Student: How does a binder grip a helical surface where charged side chains, many of them arginines, surround an exposed tryptophan? The target is endoribonuclease L-PSP: MGDIVDVPGVTTGTSPYPSARRVGDLVFVSGQVSFDDTGHVVGTDVVEQTRHSLTRLDRVLAAAGTTLHDIASATVYLANAGDAPRFNEEWMRWFAAEHRPARATVVADLLDPQLLVEIQAIAVTGRGSTEGKEAE

The starting nanobody, numbered sequentially, is: QVQLQESGGGSVQAGGSLRLSCVASGSISDFLFMDWYRQAPGKQRELVAGISEWGRIIYGDFVKGRFTISRDNAKNTVYLQMDSLKPEDTAVYYCAAYARDTSGYSSQYWGHGTQVTVSS

The two are predicted to dock like this:
Amino acid sequence: MGDIVDVPGVTTGTSPYPSARRVGDLVFVSGQVSFDDTGHVVGTDVVEQTRHSLTRLDRVLAAAGTTLHDIASATVYLANAGDAPRFNEEWMRWFAAEHRPARATVVADLLDPQLLVEIQAIAVTGRGSTEGKEAE
Amino acid sequence: QVQLQESGGGSVQAGGSLRLSCVASGSISDFLFMDWYRQAPGKQRELVAGISEWGRIIYGDFVKGRFTISRDNAKNTVYLQMDSLKPEDTAVYYCAAYARDTSGYSSQYWGHGTQVTVSS
Repeated sequence: MGDIVDVPGVTTGTSPYPSARRVGDLVFVSGQVSFDDTGHVVGTDVVEQTRHSLTRLDRVLAAAGTTLHDIASATVYLANAGDAPRFNEEWMRWFAAEHRPARATVVADLLDPQLLVEIQAIAVTGRGSTEGKEAE
Repeated sequence: QVQLQESGGGSVQAGGSLRLSCVASGSISDFLFMDWYRQAPGKQRELVAGISEWGRIIYGDFVKGRFTISRDNAKNTVYLQMDSLKPEDTAVYYCAAYARDTSGYSSQYWGHGTQVTVSS
């Protein structure tokens, strides 16, 4: 697997950042927001936007050879502090207690005024190493 | 492939009850959650209720305690108990699932819907 991951509909080779970077066992995923593949905002409330943002994050993780269960750390930017309870309700549907990532959650202005949430994650590849033993 | 089949829709008088069921089948390695959405004529599709594989539940704000979602993991089935039905609950109700297939890709899958009609 290469260091640079570009997922169709998320980034291209000409984007200012990739969908993710692999560095050893670490996968650094660029912030995910609730865009469709053409850059239009999906969803009008934080629950719907969290769901779509996590769907996009899951796509990027899969392309990087990881899963949502591999996320160790997340940073969450909310446009409105009042959205935190509903955001957490949706978030908790995506992570079992034993797989919950460490998380910072803060209020920030997002670049598109329709966006309510942005999620950046760091994942650690596989718990048990599955070494590729196969010879050539 | 993942397939979702709804059942239990129909017509009922205001104040009545219905129980919807959705059975999931197909080649799947992980079901993260299963949800009910609804769409009334001329309206956007909206979340009614959702339940994760480990039992975390969310409801749409309009539900206000009238509906209850539950899941039978042994049968890959999710249920929606709908009580105190009102005419504004009239809609097509869709089952949806977020699931990882055996190829490792996650997707949202939709059933074809079941009609619920509540008459005054």

Tutor: It has to accommodate both charges and oily surfaces. All structures and outcomes here are computed predictions, untested by experiment. Initially, the binder's Leu32, Phe33, Trp54 and Tyr98 lie against target Trp94, while its Asp35, Asp61 and Arg100 form salt bridges.

Student: Does Q108E in CDR3 improve predicted binding, or is it a liability?

Tutor: It's a predicted liability. Gln108 only grazes target Arg51. Glutamate might seem a natural partner, but the variant has no reliable pose to explain the loss.

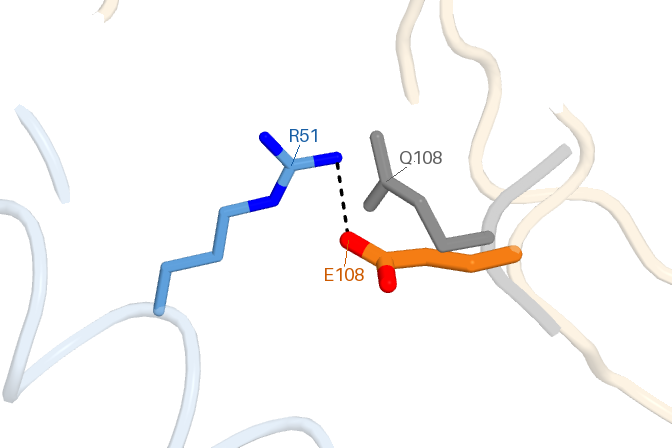
Q108E beside target Arg51, with the old side chain gray, the new one orange and target residues blue. Only one of the repeated predictions is pictured each time, with dashes for its possible hydrogen bonds; the text follows the consensus of the predictions, so the two can differ.

Student: Is binding preserved with I58E in CDR2?

Tutor: No, predicted binding is greatly reduced. Ile58 rests against target Val47, Arg86, Glu89 and Arg93. The variant cannot be placed confidently, but a charge may suit that spot poorly, especially near Glu89.

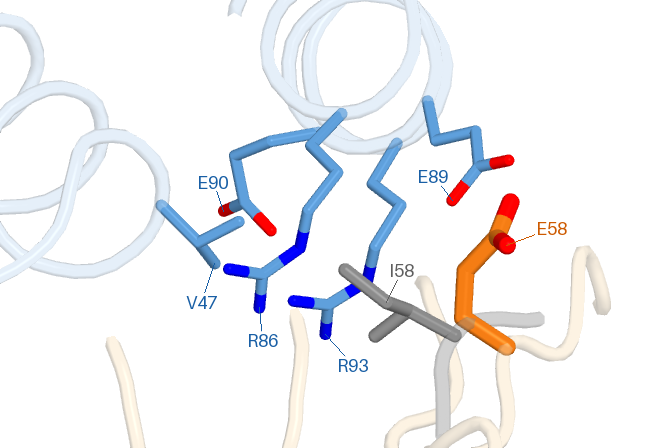
I58E with target Val47, Arg86, Glu89, Glu90 and Arg93.

Student: Tell me whether L32F in CDR1 with Y98V in CDR3 gains or loses affinity.

Tutor: It gains greatly in predicted affinity and becomes the running best. Leu32 touches only target Trp94, whereas Phe32 also reaches Asp58 and Leu68. Val98 gives up tyrosine's hydrogen bond to target Asp58 and its contact with Thr55, keeps Trp94 and adds Arg51. Binder Tyr105 and Ser106 also gain packing. Shrinking one side chain may make room for enlarging the other, but neither earns the credit alone.

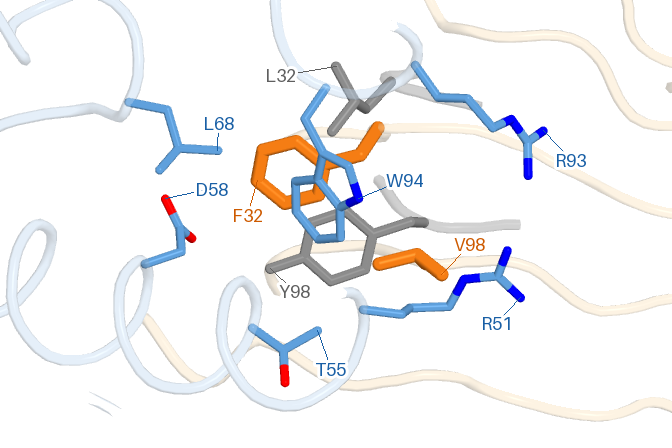
L32F and Y98V with target Arg51, Thr55, Asp58, Leu68 and Trp94.

Student: Assess whether W54F in CDR2 with S107A in CDR3 is likely to gain or lose affinity.

Tutor: It's predicted to gain, and both replacements carry forward. Phe54 keeps tryptophan's contacts with target Phe95 and Ala96 and adds Arg93 and Trp94, so the smaller ring may sit more snugly. Ala107, like serine, just brushes target Thr55, and its share is unknown.

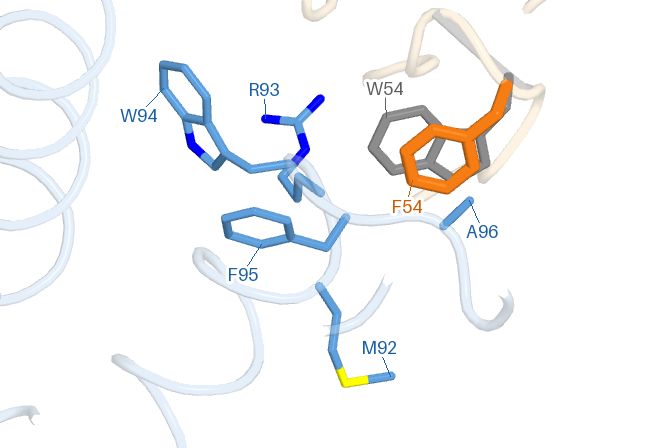
W54F with target Arg93, Trp94, Phe95 and Ala96.

Student: On this running best, does Q108E help or hurt?

Tutor: It's a large predicted liability. A glancing contact with target Arg51 becomes a salt bridge, so the contacts don't explain the loss. Perhaps the pairing fails to repay the cost of stripping water from the charges.

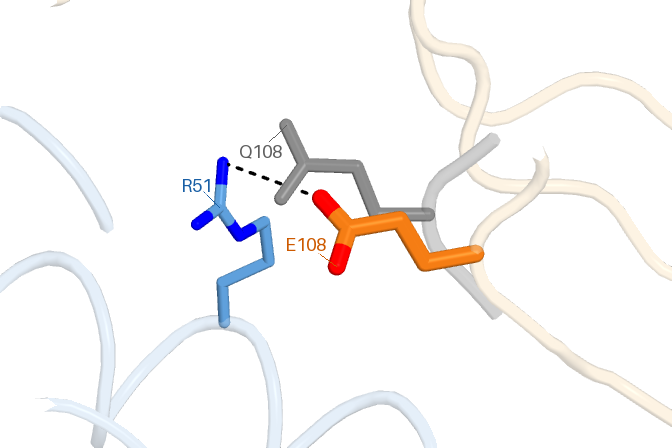
Q108E beside target Arg51.

Student: Is binding preserved with S52Y in CDR2 and G104W in CDR3?

Tutor: No, predicted binding falls sharply. Ser52 skims target Arg93, and Gly104 skims Arg59 and Ala62. Either large ring might crowd the interface, but there's no trustworthy pose to check.

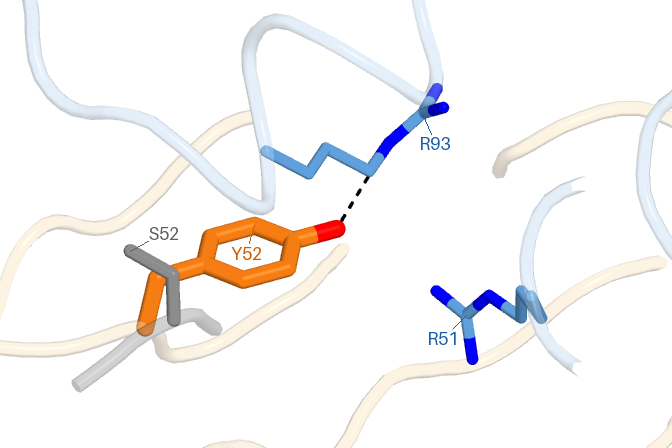
S52Y with target Arg51 and Arg93.

Student: Tell me whether F32R gains or loses affinity.

Tutor: It loses a great deal of predicted affinity. Arg32 still touches target Leu68 and Trp94 and forms a salt bridge with Asp58. I infer that this partly oily patch prefers a neutral ring to a charge.

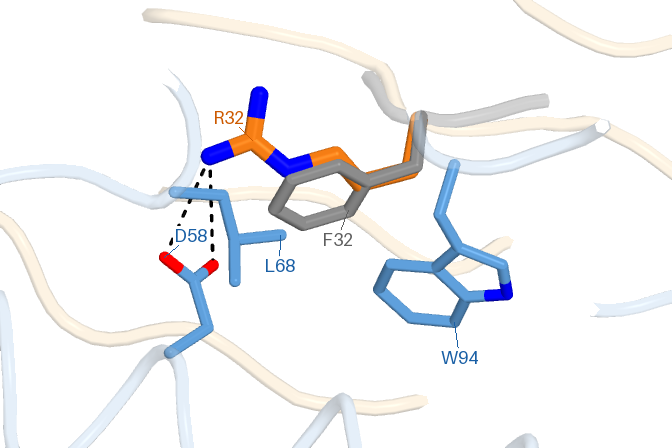
F32R with target Asp58, Leu68 and Trp94.

Student: Is F54W with Q108E likely to gain or lose?

Tutor: It's predicted to lose heavily. Restoring Trp54 drops the contacts with target Arg93 and Trp94, while Glu108 again pairs with Arg51. Q108E alone already costs heavily, so we can't isolate tryptophan's effect.

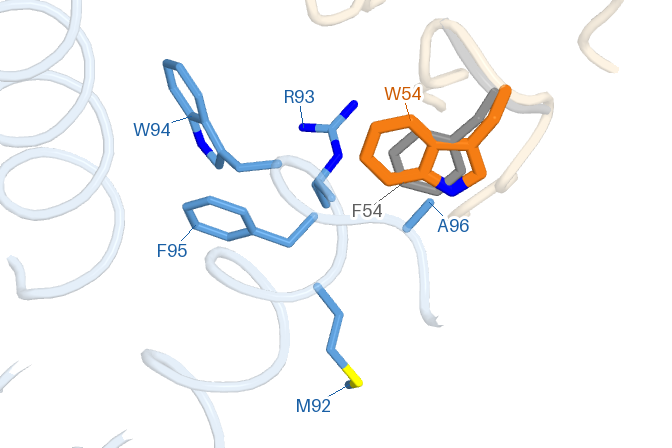
F54W with target Arg93, Trp94, Phe95 and Ala96.

Student: Does F33Y in CDR1 improve binding, or is it a liability?

Tutor: It improves predicted binding and joins the running best. The ring keeps its contacts with target Arg51, Arg93 and Trp94, and the new hydroxyl hydrogen-bonds to Arg51 and Glu90. That probably suits the site because it engages both charges while preserving the packing. Binder Gln108 also settles against Arg51.

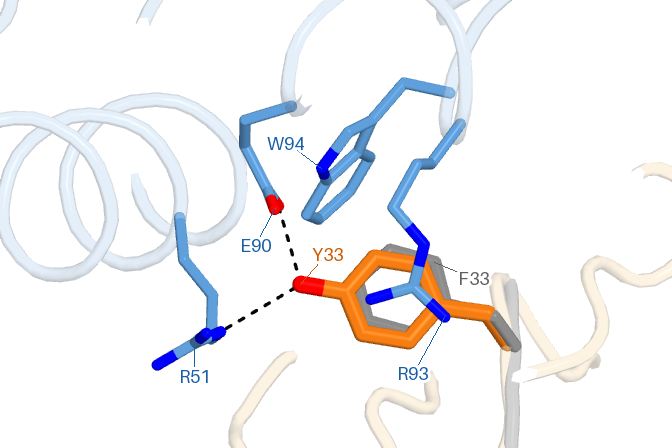
F33Y with target Arg51, Glu90, Arg93 and Trp94.

Student: Is binding preserved with Y33L and Q108E?

Tutor: No, it's predicted to be much weaker. Leu33 retains packing on target Arg51, Arg93 and Trp94 but loses both hydrogen bonds, and binder Phe54 slips off Arg93 and Trp94. Glu108 stays against Arg51 and hydrogen-bonds to target His52, evidently without compensating.

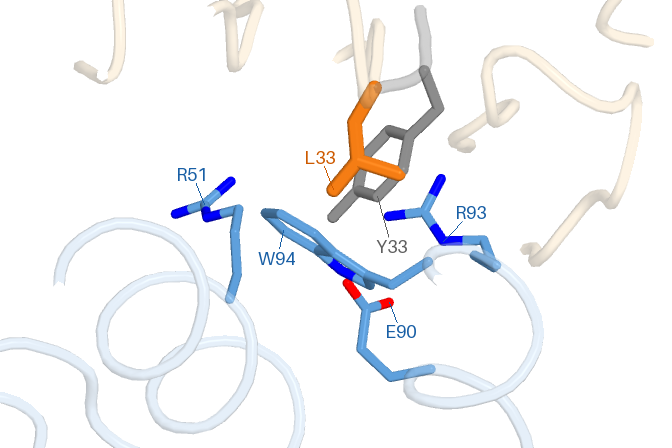
Y33L with target Arg51, Glu90, Arg93 and Trp94.

Student: Tell me whether F32M gains or loses affinity.

Tutor: It loses predicted affinity. Met32 touches target Asp58 and Trp94 but misses Leu68. Arginine reaches Leu68 and fares worse, so reach alone seems insufficient; a broad, uncharged ring probably fits best.

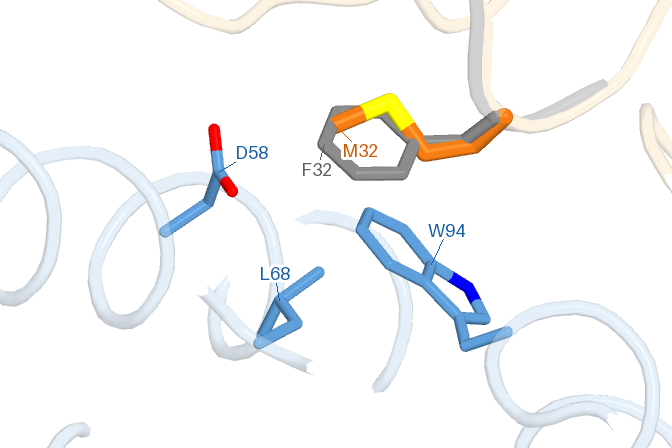
F32M with target Asp58, Leu68 and Trp94.

Student: Assess Y33L together with S52N.

Tutor: It's predicted to lose affinity. Asn52 turns serine's faint contact into packing on target Arg93 and a hydrogen bond to its backbone. However, Leu33 lacks the bonds to target Arg51 and Glu90, and binder Phe54 again leaves Arg93 and Trp94, which may outweigh that gain.

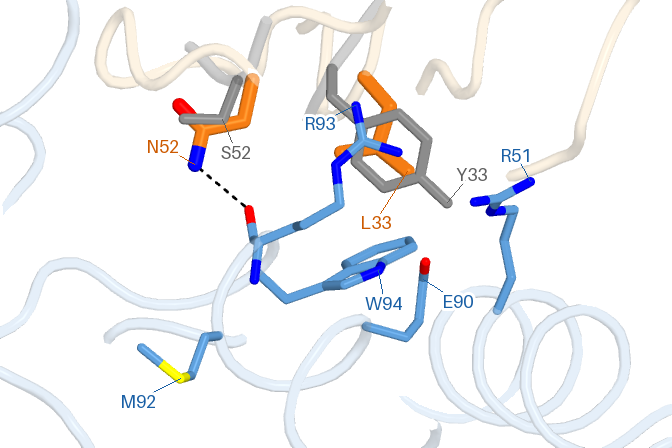
Y33L and S52N with target Arg51, Glu90, Arg93 and Trp94.

Student: Does S106Y in CDR3 help, or is it a liability?

Tutor: It's a large predicted liability. Ser106 nestles against target Thr55 and Asp58, hydrogen-bonding to the latter. Tyrosine carries its hydroxyl much farther out and may not fit, though no dependable pose confirms that.

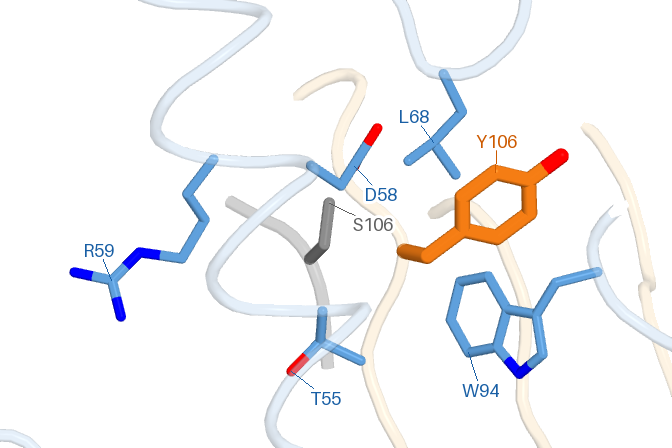
S106Y with target Thr55, Asp58, Arg59, Leu68 and Trp94.

Student: Is binding preserved with S52N and Q108E?

Tutor: No, predicted binding is reduced. Asn52 bonds to the backbone of target Arg93, and Glu108 adds a salt bridge to Arg51. Yet binder Phe54 loses Arg93 and Trp94, and binder Arg56 loses target Met92. Both Asn52 variants show this shift, suggesting that asparagine disturbs CDR2 packing.

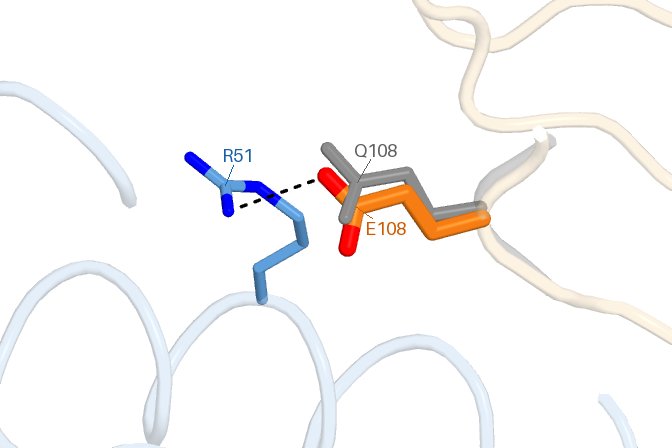
Q108E beside target Arg51.

Student: Tell me whether Y33L with R56E in CDR2 gains or loses affinity.

Tutor: It loses substantially in the prediction. Binder Arg56 lies against target Met92, close to the target's own Arg100. Glutamate removes that like-charge pairing but hardly touches either residue. Leu33 also forfeits tyrosine's hydrogen bonds, so the blame can't be divided.

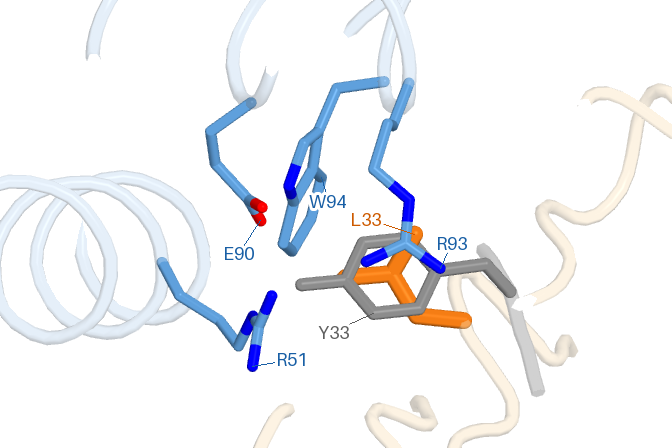
Y33L with target Arg51, Glu90, Arg93 and Trp94.

Student: Is S52D with R100K in CDR3 likely to gain or lose?

Tutor: It's predicted to lose heavily. Asp52, like serine, only grazes target Arg93, and Lys100 keeps arginine's salt bridge to target Asp58. Binder Phe54 loses Arg93, but these small contact changes don't readily explain so large a drop.

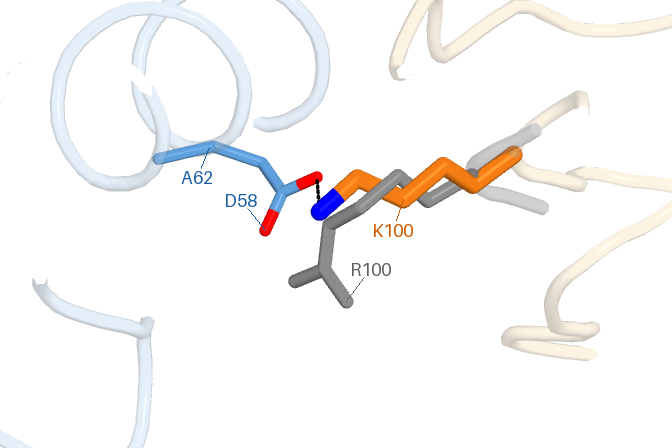
R100K with target Asp58 and Ala62.

Student: Do Y33P and S52E improve binding, or are they a liability?

Tutor: Together they're a large predicted liability, and no credible pose emerges. Proline removes the ring and hydroxyl that engage target Arg51 and Glu90, and may distort CDR1. Glutamate adds bulk and charge near target Arg93. Either could be responsible.

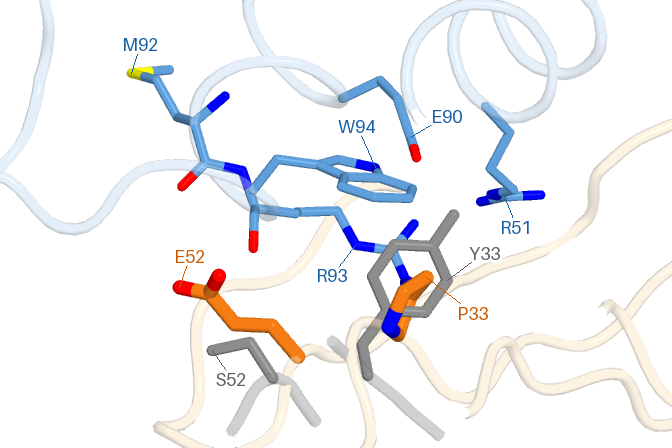
Y33P and S52E with target Arg51, Glu90, Arg93 and Trp94.

Student: Is binding preserved with V98F and A107V?

Tutor: No, predicted binding drops steeply. Val98 fits against target Arg51 and Trp94, and Ala107 sits at the edge of Thr55. Enlarging both may overfill the space, although the pose is too uncertain to tell.

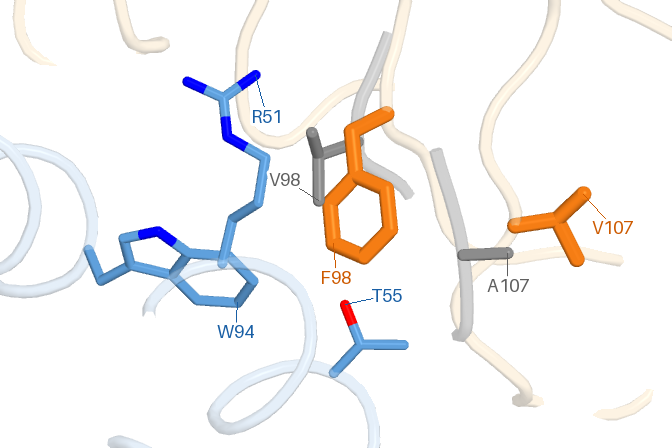
V98F and A107V with target Arg51, Thr55 and Trp94.

Student: Which design is best overall?

Tutor: The one carrying L32F, F33Y, W54F, Y98V and S107A. It has a confidently modelled interface and is predicted to bind far better than the start: QVQLQESGGGSVQAGGSLRLSCVASGSISDFFYMDWYRQAPGKQRELVAGISEFGRIIYGDFVKGRFTISRDNAKNTVYLQMDSLKPEDTAVYYCAAVARDTSGYSAQYWGHGTQVTVSS

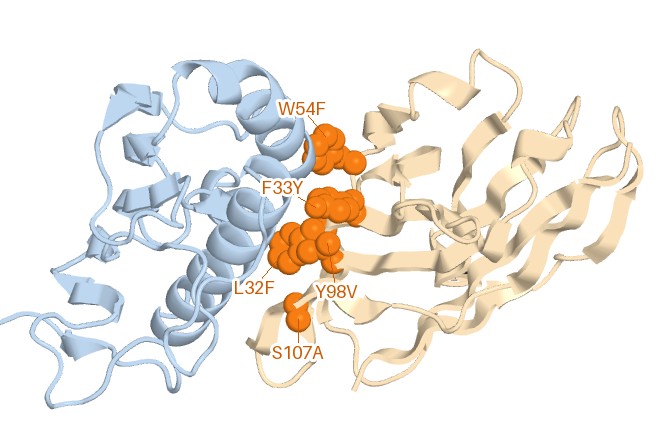
The final complex, with the target pale blue, the binder pale orange and side chains that differ from the start as orange spheres.

Student: So what does this target want from a binder?

Tutor: The predictions favor close, uncharged packing around target Trp94. That means phenylalanine at binder position 32, reaching Leu68, and tyrosine at 33, bonding to Arg51 and Glu90. Phenylalanine at 54 and compact valine at 98 complete the cluster, though both arrive in paired replacements.

Around it, the favored design keeps binder Asp35 paired with target Arg93, Tyr37 bonded to Arg51, and Ile58 against Arg93. Binder Arg100 and little Ser106 both hold target Asp58.

The predictions disfavor arginine at binder position 32, glutamate at 58 or 108, and a large ring at 106. More tentatively, since the evidence comes from pairs, they favor keeping 52, 104 and 107 small. Despite all the charges on this surface, an extra salt bridge is no guarantee of better predicted binding.